# Reading a nanobody interface on a sulfur carrier protein

The surface this nanobody covers combines strands, one side of a helix and nearby loops, and it mixes charged and nonpolar side chains. It belongs to the molybdopterin synthase sulfur carrier subunit of a Gammaproteobacteria bacterium.

Target: MATLFFNSELEKITERRKIYIKSKTYKDFIEEVLSIFPDLQGSGLMEMALAIDGEIIHEPFLVAIPDNSELHFVFKISGG

Starting nanobody: QVQLVESGGGSVQAGGSLRLSCAASGRTIIHYNMAWFRQAPGKERENVAVIDPFGEDTYYAESVKGRFTISRDNAKNTVYLQMNSLKPEDTAVYYCAAVKIGRRLSVSEKDYDYWGQGTQVTVSS

Modelled complex:
């Protein structure tokens, strides 16, 4: 399984720093997070970038989530 | 949807040790706070210990602190209660309980959604 760490904005809603993730695909991972924290439904999780072990994944629907990986949602920053 | 089954109960002399197990099925417990409660004859059910999914946040009732240890093995979907230095006052039915995370750790039985059937622990003097 993997570990998802919440950024400070998401932590205001979840009231915890991290959770375990059992999902192996991005789609299942998003569904898993929302099943635990329904209040995140409006937080735009799929609009954030996903980092796996510190690497931003450009096409998250095409990759598997590795066991023992660390996951982060990262806000996408457009050039100004 | 989570089924909990306790085991490891029995009779032991005061000063002895027992290890209780709580096997979970139906769902993985990685998203659950897990707890042990106990009920002695003629008394209300009371919290013994609580543990979060990572084992980083734990609680122990004052009467068992330093003697009992709650732990979990998420890969085996199992929670344990190591009971050392047992006293006759520890005689009770011990229950495993679970509640989905999204609630803070609680010692109140009404906050727990899933319960096992209990296992008897008897400590003779």
């Amino acid at each position: 399984m993997a570990t998802l760490f919440f950024n400070s904005e998401l932590e205001k809603i979840t009231e915890r720093r991290k959770i375990y993730i059992k999902s192996k695909t991005y789609k299942d991972f998003i569904e898993e997070v929302l099943s635990i924290f329904p209040d995140l439904q409006g937080s735009g999780l799929m609009e954030m970038a996903l980092a796996i072990d510190g690497e931003i994944i450009h096409e998250p629907f095409l990759v598997a989530i590795p066991d023992n990986s660390e996951l982060h949602f990262v806000f996408k920053i457009s050039g100004g | 949807q989570v089924q909990l089954v306790e085991s490891g109960g029995g009779s032991v002399q005061a000063g002895g040790s027992l290890r209780l197990s709580c096997a979970a099925s139906g769902r993985t417990i990685i998203h659950y706070n897990m707890a042990w409660f106990r009920q002695a004859p003629g008394k209300e059910r009371e919290n013994v210990a609580v543990i979060d999914p990572f084992g980083e946040d734990t609680y122990y009732a004052e009467s068992v602190k330093g003697r009992f240890t709650i732990s979990r093995d998420n890969a085996k979907n199992t929670v344990y209660l190591q009971m050392n230095s047992l006293k006759p006052e520890d005689t009770a039915v011990y229950y495993c309980a679970a509640v989905k995370i999204g609630r803070r750790l609680s010692v109140s039985e009404k906050d727990y959604d899933y319960w096992g059937q209990g296992t008897q622990v008897t400590v003779s003097s």

All structures and binding changes here are computed, and none is confirmed by measurement. Numbering runs sequentially along each chain, not by an antibody scheme, and residues are the binder's unless assigned to the target. Each trial is compared with the parent sequence, the best design so far.

## Trial 1

Glu56 in CDR2 forms a salt bridge with target Lys18. Does binding rise with leucine in place of Glu56?

No, it is predicted to fall, and glutamate stays. The variant has no reliable pose, but leucine cannot pair with lysine's charge, a likely reason for the loss.

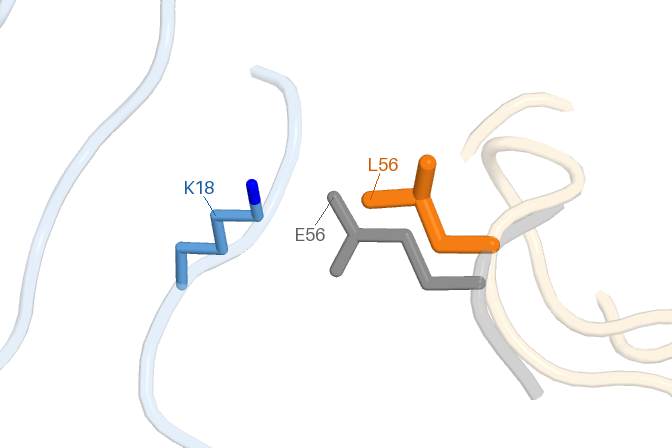
Leucine (orange) in place of Glu56 (gray), overlaid on the parent pose, with target Lys18 in blue. These views use one predicted model apiece and draw its polar contacts as dashes; the text counts only contacts that most of the models share.

## Trial 2

What would you expect from arginine in place of Glu56, the partner of target Lys18?

Binding is predicted to weaken, so the mutation is dropped. No dependable pose emerges, though arginine and lysine, both positive, plausibly repel each other.

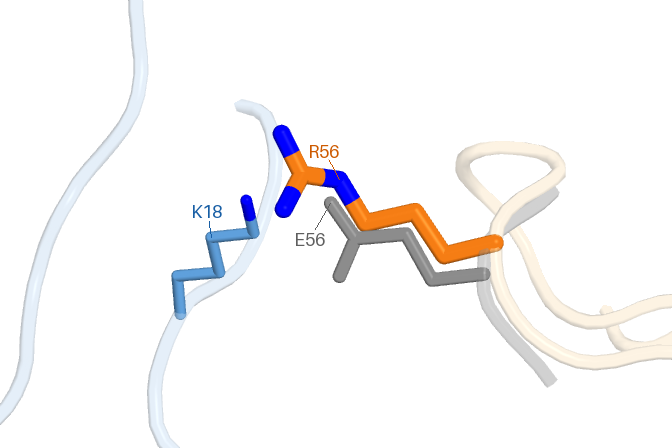
Arginine in place of Glu56, overlaid on the parent pose beside target Lys18.

## Trial 3

Thr28 in CDR1 grazes target Lys22. In CDR2, Phe54 rests on target Thr3, Lys18, Ile19 and Tyr20, and Glu56 pairs with target Lys18. Do tyrosine in place of Thr28, tyrosine in place of Phe54 and aspartate in place of Glu56 together impair binding?

Yes, predicted binding is impaired, and the parent sequence stands. The pose is uncertain, and no single mutation can be blamed.

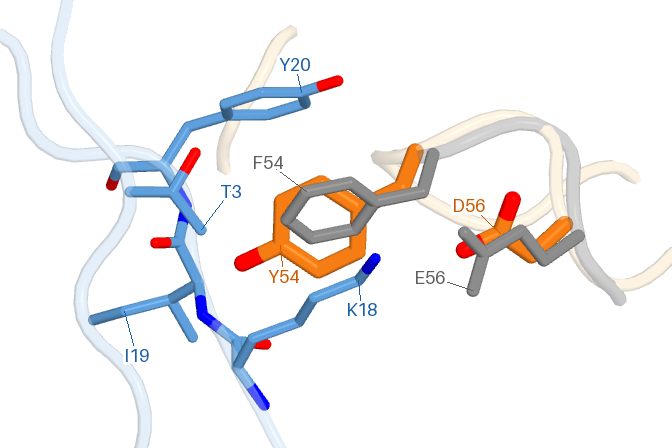
Tyrosine in place of Phe54 and aspartate in place of Glu56, overlaid on the parent pose with target Thr3, Lys18, Ile19 and Tyr20.

## Trial 4

Asn33 in CDR1 makes no lasting target contact. How does binding shift, if at all, with aspartate in place of Asn33?

It shifts sharply upward in the prediction, and Asp33 joins the parent sequence. It forms a salt bridge with target Arg16. Aspartate is nearly the same shape as asparagine, so the added charge probably explains the gain.

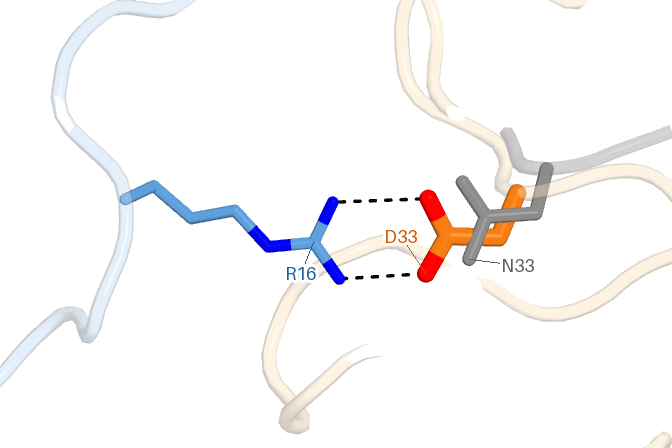
Aspartate in place of Asn33, with target Arg16.

## Trial 5

Would a variant with tryptophan in place of Glu56, which pairs with target Lys18, outcompete the parent sequence?

No, it is predicted to lose badly and is discarded. Its placement is unresolved, but the missing negative charge probably hurts, and the bulky ring may add to the cost.

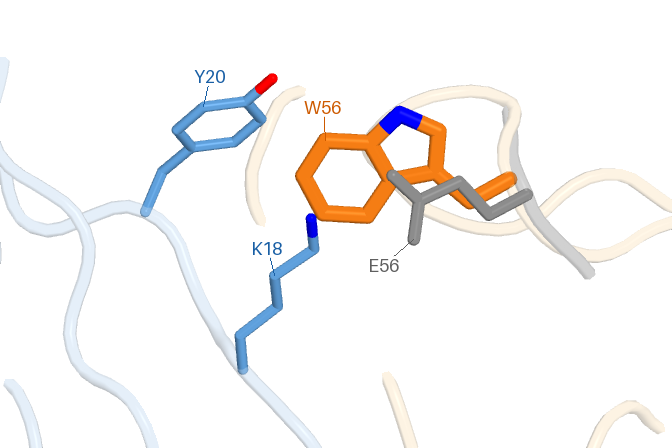
Tryptophan in place of Glu56, overlaid on the parent pose with target Lys18 and Tyr20.

## Trial 6

In CDR3, Lys100 lies against target Ile36, while Val107 and Asp113 make no consistent contact. Does binding rise with leucine in place of Lys100, isoleucine in place of Val107 and alanine in place of Asp113?

Yes, predicted binding rises, and all three mutations carry forward. Leu100 only brushes target Ser35 and Ile36, and the other two still lack stable contacts, so the contacts do not explain the gain.

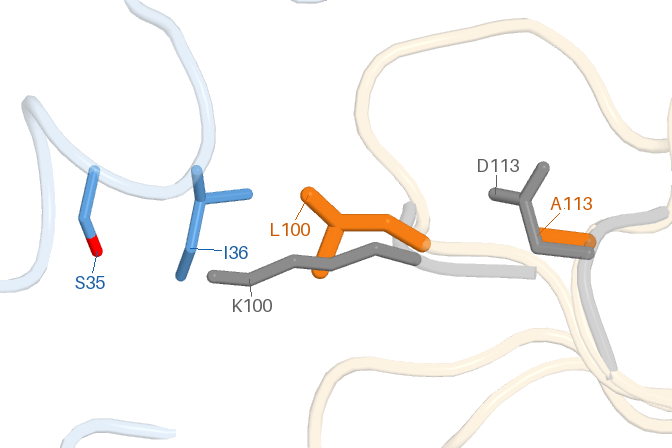
Leucine in place of Lys100 and alanine in place of Asp113, with target Ser35 and Ile36.

## Trial 7

Leu100 skims the target helix at Ser35 and Ile36. What should phenylalanine in place of Leu100 do to binding?

It is expected to weaken it, and leucine remains. The ring sits against target Ile36 and Arg103 gains a hydrogen bond to the backbone of target Ile13, but Ile101 loses contact with target Phe37. The larger side chain may nudge CDR3 out of position.

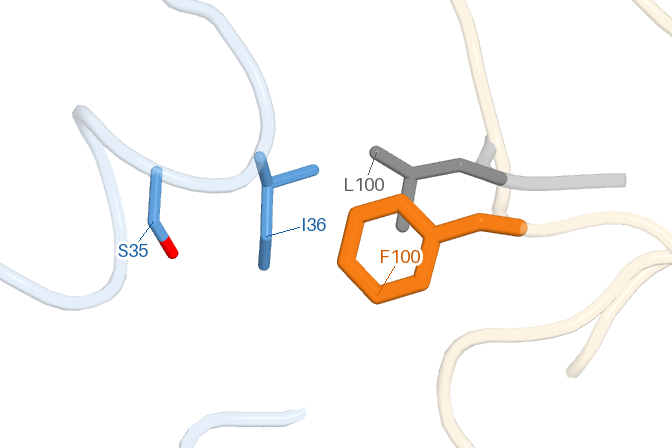
Phenylalanine in place of Leu100, with target Ser35 and Ile36.

## Trial 8

Ile30 in CDR1 contacts target Met1 and Tyr20, Glu56 pairs with target Lys18, and Gly102 in CDR3 grazes target Ile36 and Phe37. Do methionine in place of Ile30, proline in place of Glu56 and alanine in place of Gly102 impair binding?

Yes, modelled binding is severely impaired, and none is kept. No trustworthy pose results. Losing Glu56 probably contributes, although the effects cannot be separated.

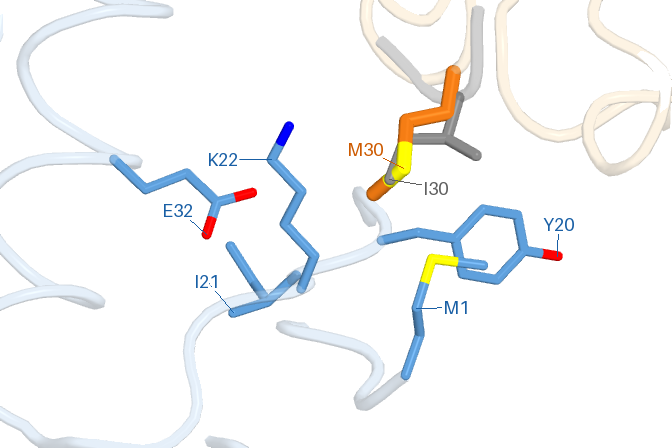
Methionine in place of Ile30, with target Met1, Tyr20, Ile21, Lys22 and Glu32.

## Trial 9

Ile30 rests on target Met1 and Tyr20, Asp33 pairs with target Arg16, and Gly102 brushes target Ile36 and Phe37. How does binding shift with threonine in place of Ile30, glutamate in place of Asp33 and glutamine in place of Gly102?

Computed binding shifts steeply downward, leaving the parent sequence unchanged. Without a settled pose the cause is unclear, but keeping a negative charge at position 33 does not rescue this combination.

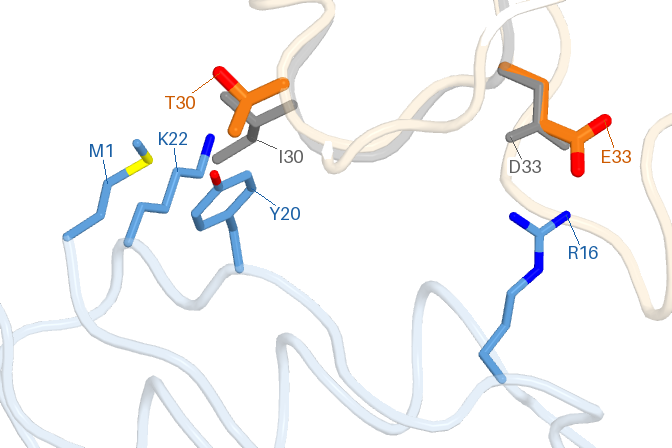
Threonine in place of Ile30 and glutamate in place of Asp33, overlaid on the parent pose with target Met1, Arg16, Tyr20 and Lys22.

## Trial 10

Ile30 and Phe54 both lean on the target around Tyr20, and Arg104 in CDR3 forms a salt bridge with target Glu15. Would a variant with aspartate in place of Ile30, lysine in place of Phe54 and aspartate in place of Arg104 outcompete the parent sequence?

No, it is predicted to lose by a wide margin and is set aside. Its pose is unreliable. Putting charges on nonpolar contacts and reversing a paired charge could each contribute.

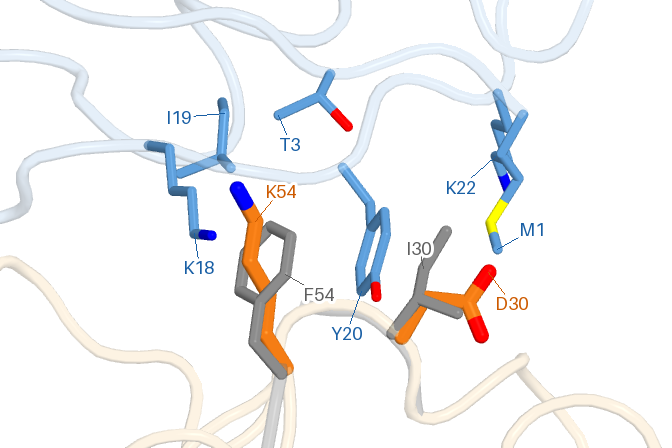
Lysine in place of Phe54 and aspartate in place of Ile30, overlaid on the parent pose with target residues including Met1, Lys18 and Tyr20.

## Trial 11

Asp33 forms a salt bridge with target Arg16. Does binding rise with tyrosine in place of Asp33?

No, predicted binding falls sharply, and aspartate stays. Tyrosine hydrogen-bonds to target Arg16, but a bulky, neutral partner seems a poor substitute for a compact, charged one.

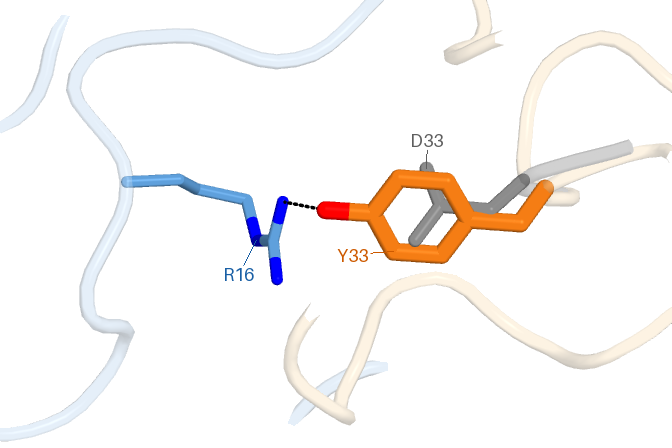
Tyrosine in place of Asp33, with target Arg16.

## Trial 12

Gly102 lightly touches target Ile36 and Phe37. What would you expect from serine in place of Gly102?

Binding is predicted to strengthen, and Ser102 enters the parent sequence. It hydrogen-bonds to the backbone of target Ile36. Helix ends often expose unpaired backbone groups, so a small hydroxyl plausibly anchors CDR3 here.

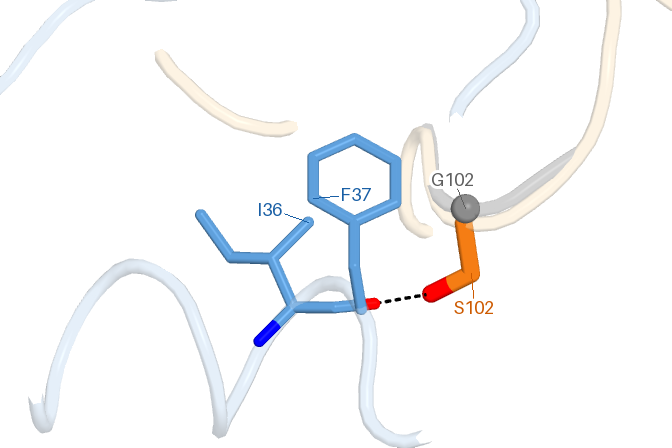
Serine in place of Gly102, with target Ile36 and Phe37.

## Trial 13

Phe54 covers the target's strand residues Thr3, Lys18, Ile19 and Tyr20. Does tyrosine in place of Phe54, on its own, impair binding?

Yes, predicted binding is greatly impaired, and phenylalanine is retained. The variant has no convincing pose. Its only addition is a hydroxyl, which may crowd the site or be buried without a partner.

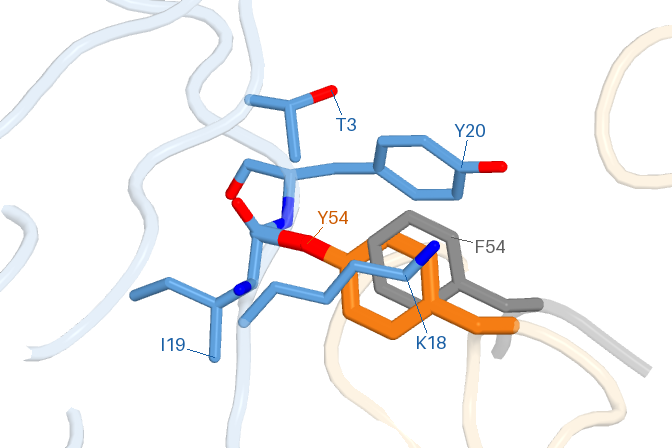
Tyrosine in place of Phe54, with target Thr3, Lys18, Ile19 and Tyr20.

## Trial 14

Ile101 in CDR3 nestles among target Arg16, Ile19, Ile36 and Phe37. Which way, if any, does binding shift with tyrosine in place of Ile101?

It shifts far downward in the model, so isoleucine stays. Tyrosine still touches target Arg16 and Ile19 and hydrogen-bonds to the backbone of target Lys18, but leaves target Ile36 and Phe37. Ser102 trades its bond to target Ile36 for one from its own backbone to target Arg16, and Arg103 meets target Glu15. These additions apparently cannot repay the lost nonpolar fit and serine anchor.

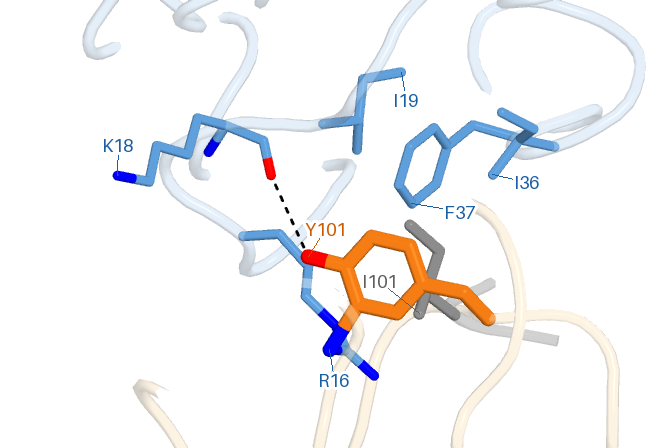
Tyrosine in place of Ile101, with target Arg16, Lys18, Ile19, Ile36 and Phe37.

## Trial 15

Pro53 in CDR2 touches target Tyr20, Phe54 covers the target strands, and the Arg103 backbone hydrogen-bonds to target Arg16. Would a variant with glutamate in place of Pro53, tyrosine in place of Phe54 and phenylalanine in place of Arg103 outcompete the parent sequence?

No, it is expected to lose heavily and is dropped. Its pose is undetermined. Tyr54 is costly alone and may suffice to explain this, leaving the other mutations unjudged.

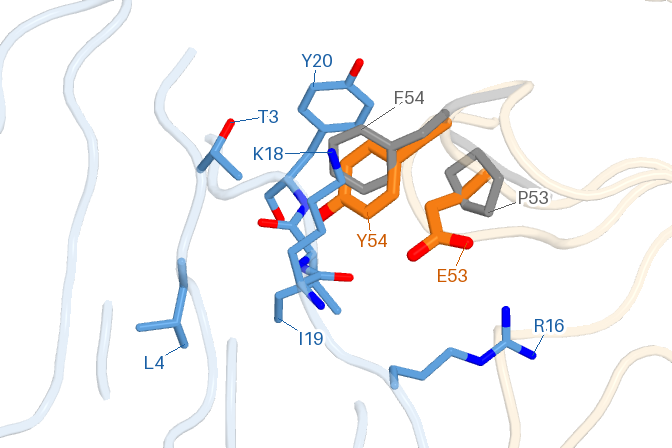
Tyrosine in place of Phe54 and glutamate in place of Pro53, overlaid on the parent pose with target residues including Thr3, Lys18 and Tyr20.

## Trial 16

Leu100 now rests against target Ile36. Does binding rise with threonine in place of Leu100?

No, computed binding falls, and leucine is kept. Threonine makes no lasting contact, and Ser102 loses its bond to target Ile36. A shorter, more polar side chain may support the loop less well.

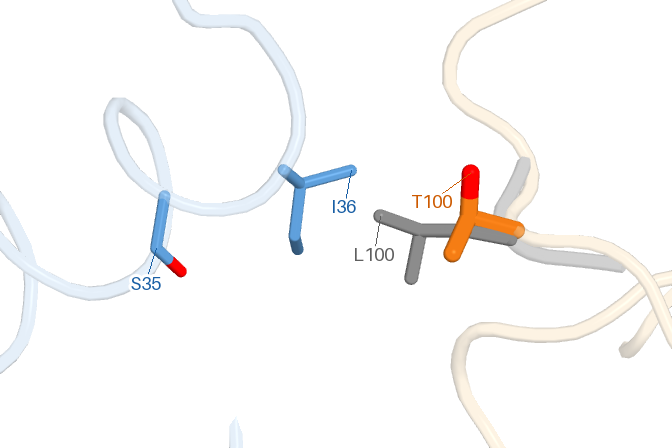
Threonine in place of Leu100, with target Ser35 and Ile36.

## Trial 17

Arg104 now only grazes target Glu15 and Arg16. What should threonine in place of Arg104 do to binding?

It is predicted to weaken it, and arginine remains. Threonine hydrogen-bonds to target Glu15, while Ser102 gains contact with target Phe37 but loses its bond to target Ile36. That loss, or the missing positive charge near target Glu15, may outweigh the gains.

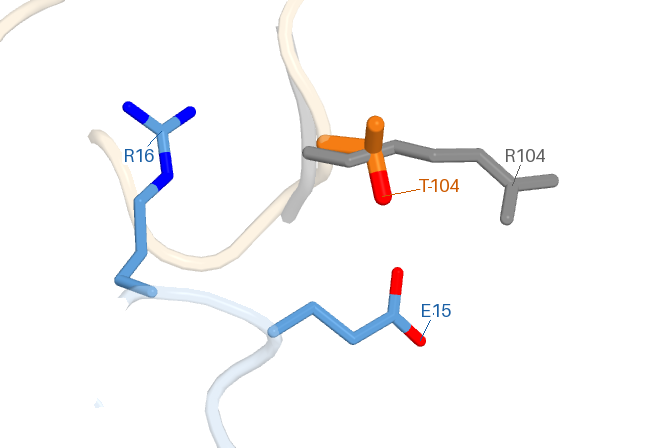
Threonine in place of Arg104, with target Glu15 and Arg16.

## What this target wants

The best design, from trial 12, carries Asp33, Leu100, Ser102, Ile107 and Ala113. It is predicted to bind far better than the start, with a confidently modelled interface.

Final nanobody: QVQLVESGGGSVQAGGSLRLSCAASGRTIIHYDMAWFRQAPGKERENVAVIDPFGEDTYYAESVKGRFTISRDNAKNTVYLQMNSLKPEDTAVYYCAAVLISRRLSISEKDYAYWGQGTQVTVSS

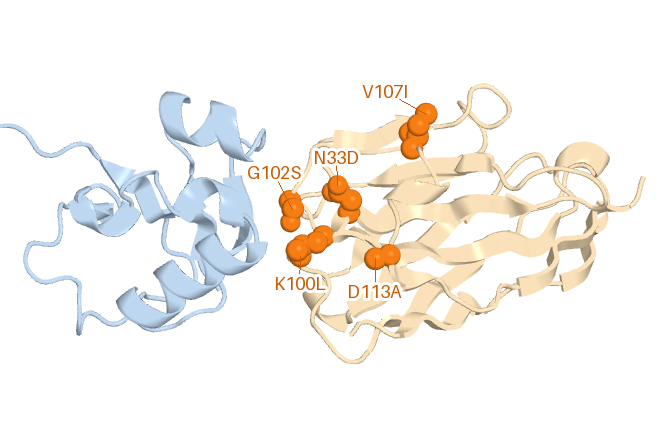
The final complex, with the target pale blue, the binder pale orange and side chains that differ from the start as orange spheres.

The predictions favor acidic partners for the target's basic residues: Asp33 for target Arg16 and Glu56 for target Lys18. They also favor well-fitted nonpolar side chains, with Phe54 on the strands, Ile101 between strand and helix, and a medium-sized Leu100 beside target Ile36. A small hydrogen-bond donor suits position 102, and arginine is preferred to threonine at 104.

Ile30, Pro53 and the Arg103 backbone also contribute contacts, as does His31, which hydrogen-bonds to target Glu32 and the backbone of target Tyr20. None of these is mutated alone, so their preferences remain open.

The predictions argue against removing either acidic partner, putting tyrosine at 54 or 101, or placing phenylalanine at 100. They also disfavor the CDR3 mutations that break Ser102's bond to the target backbone, even where a new hydrogen bond appears elsewhere.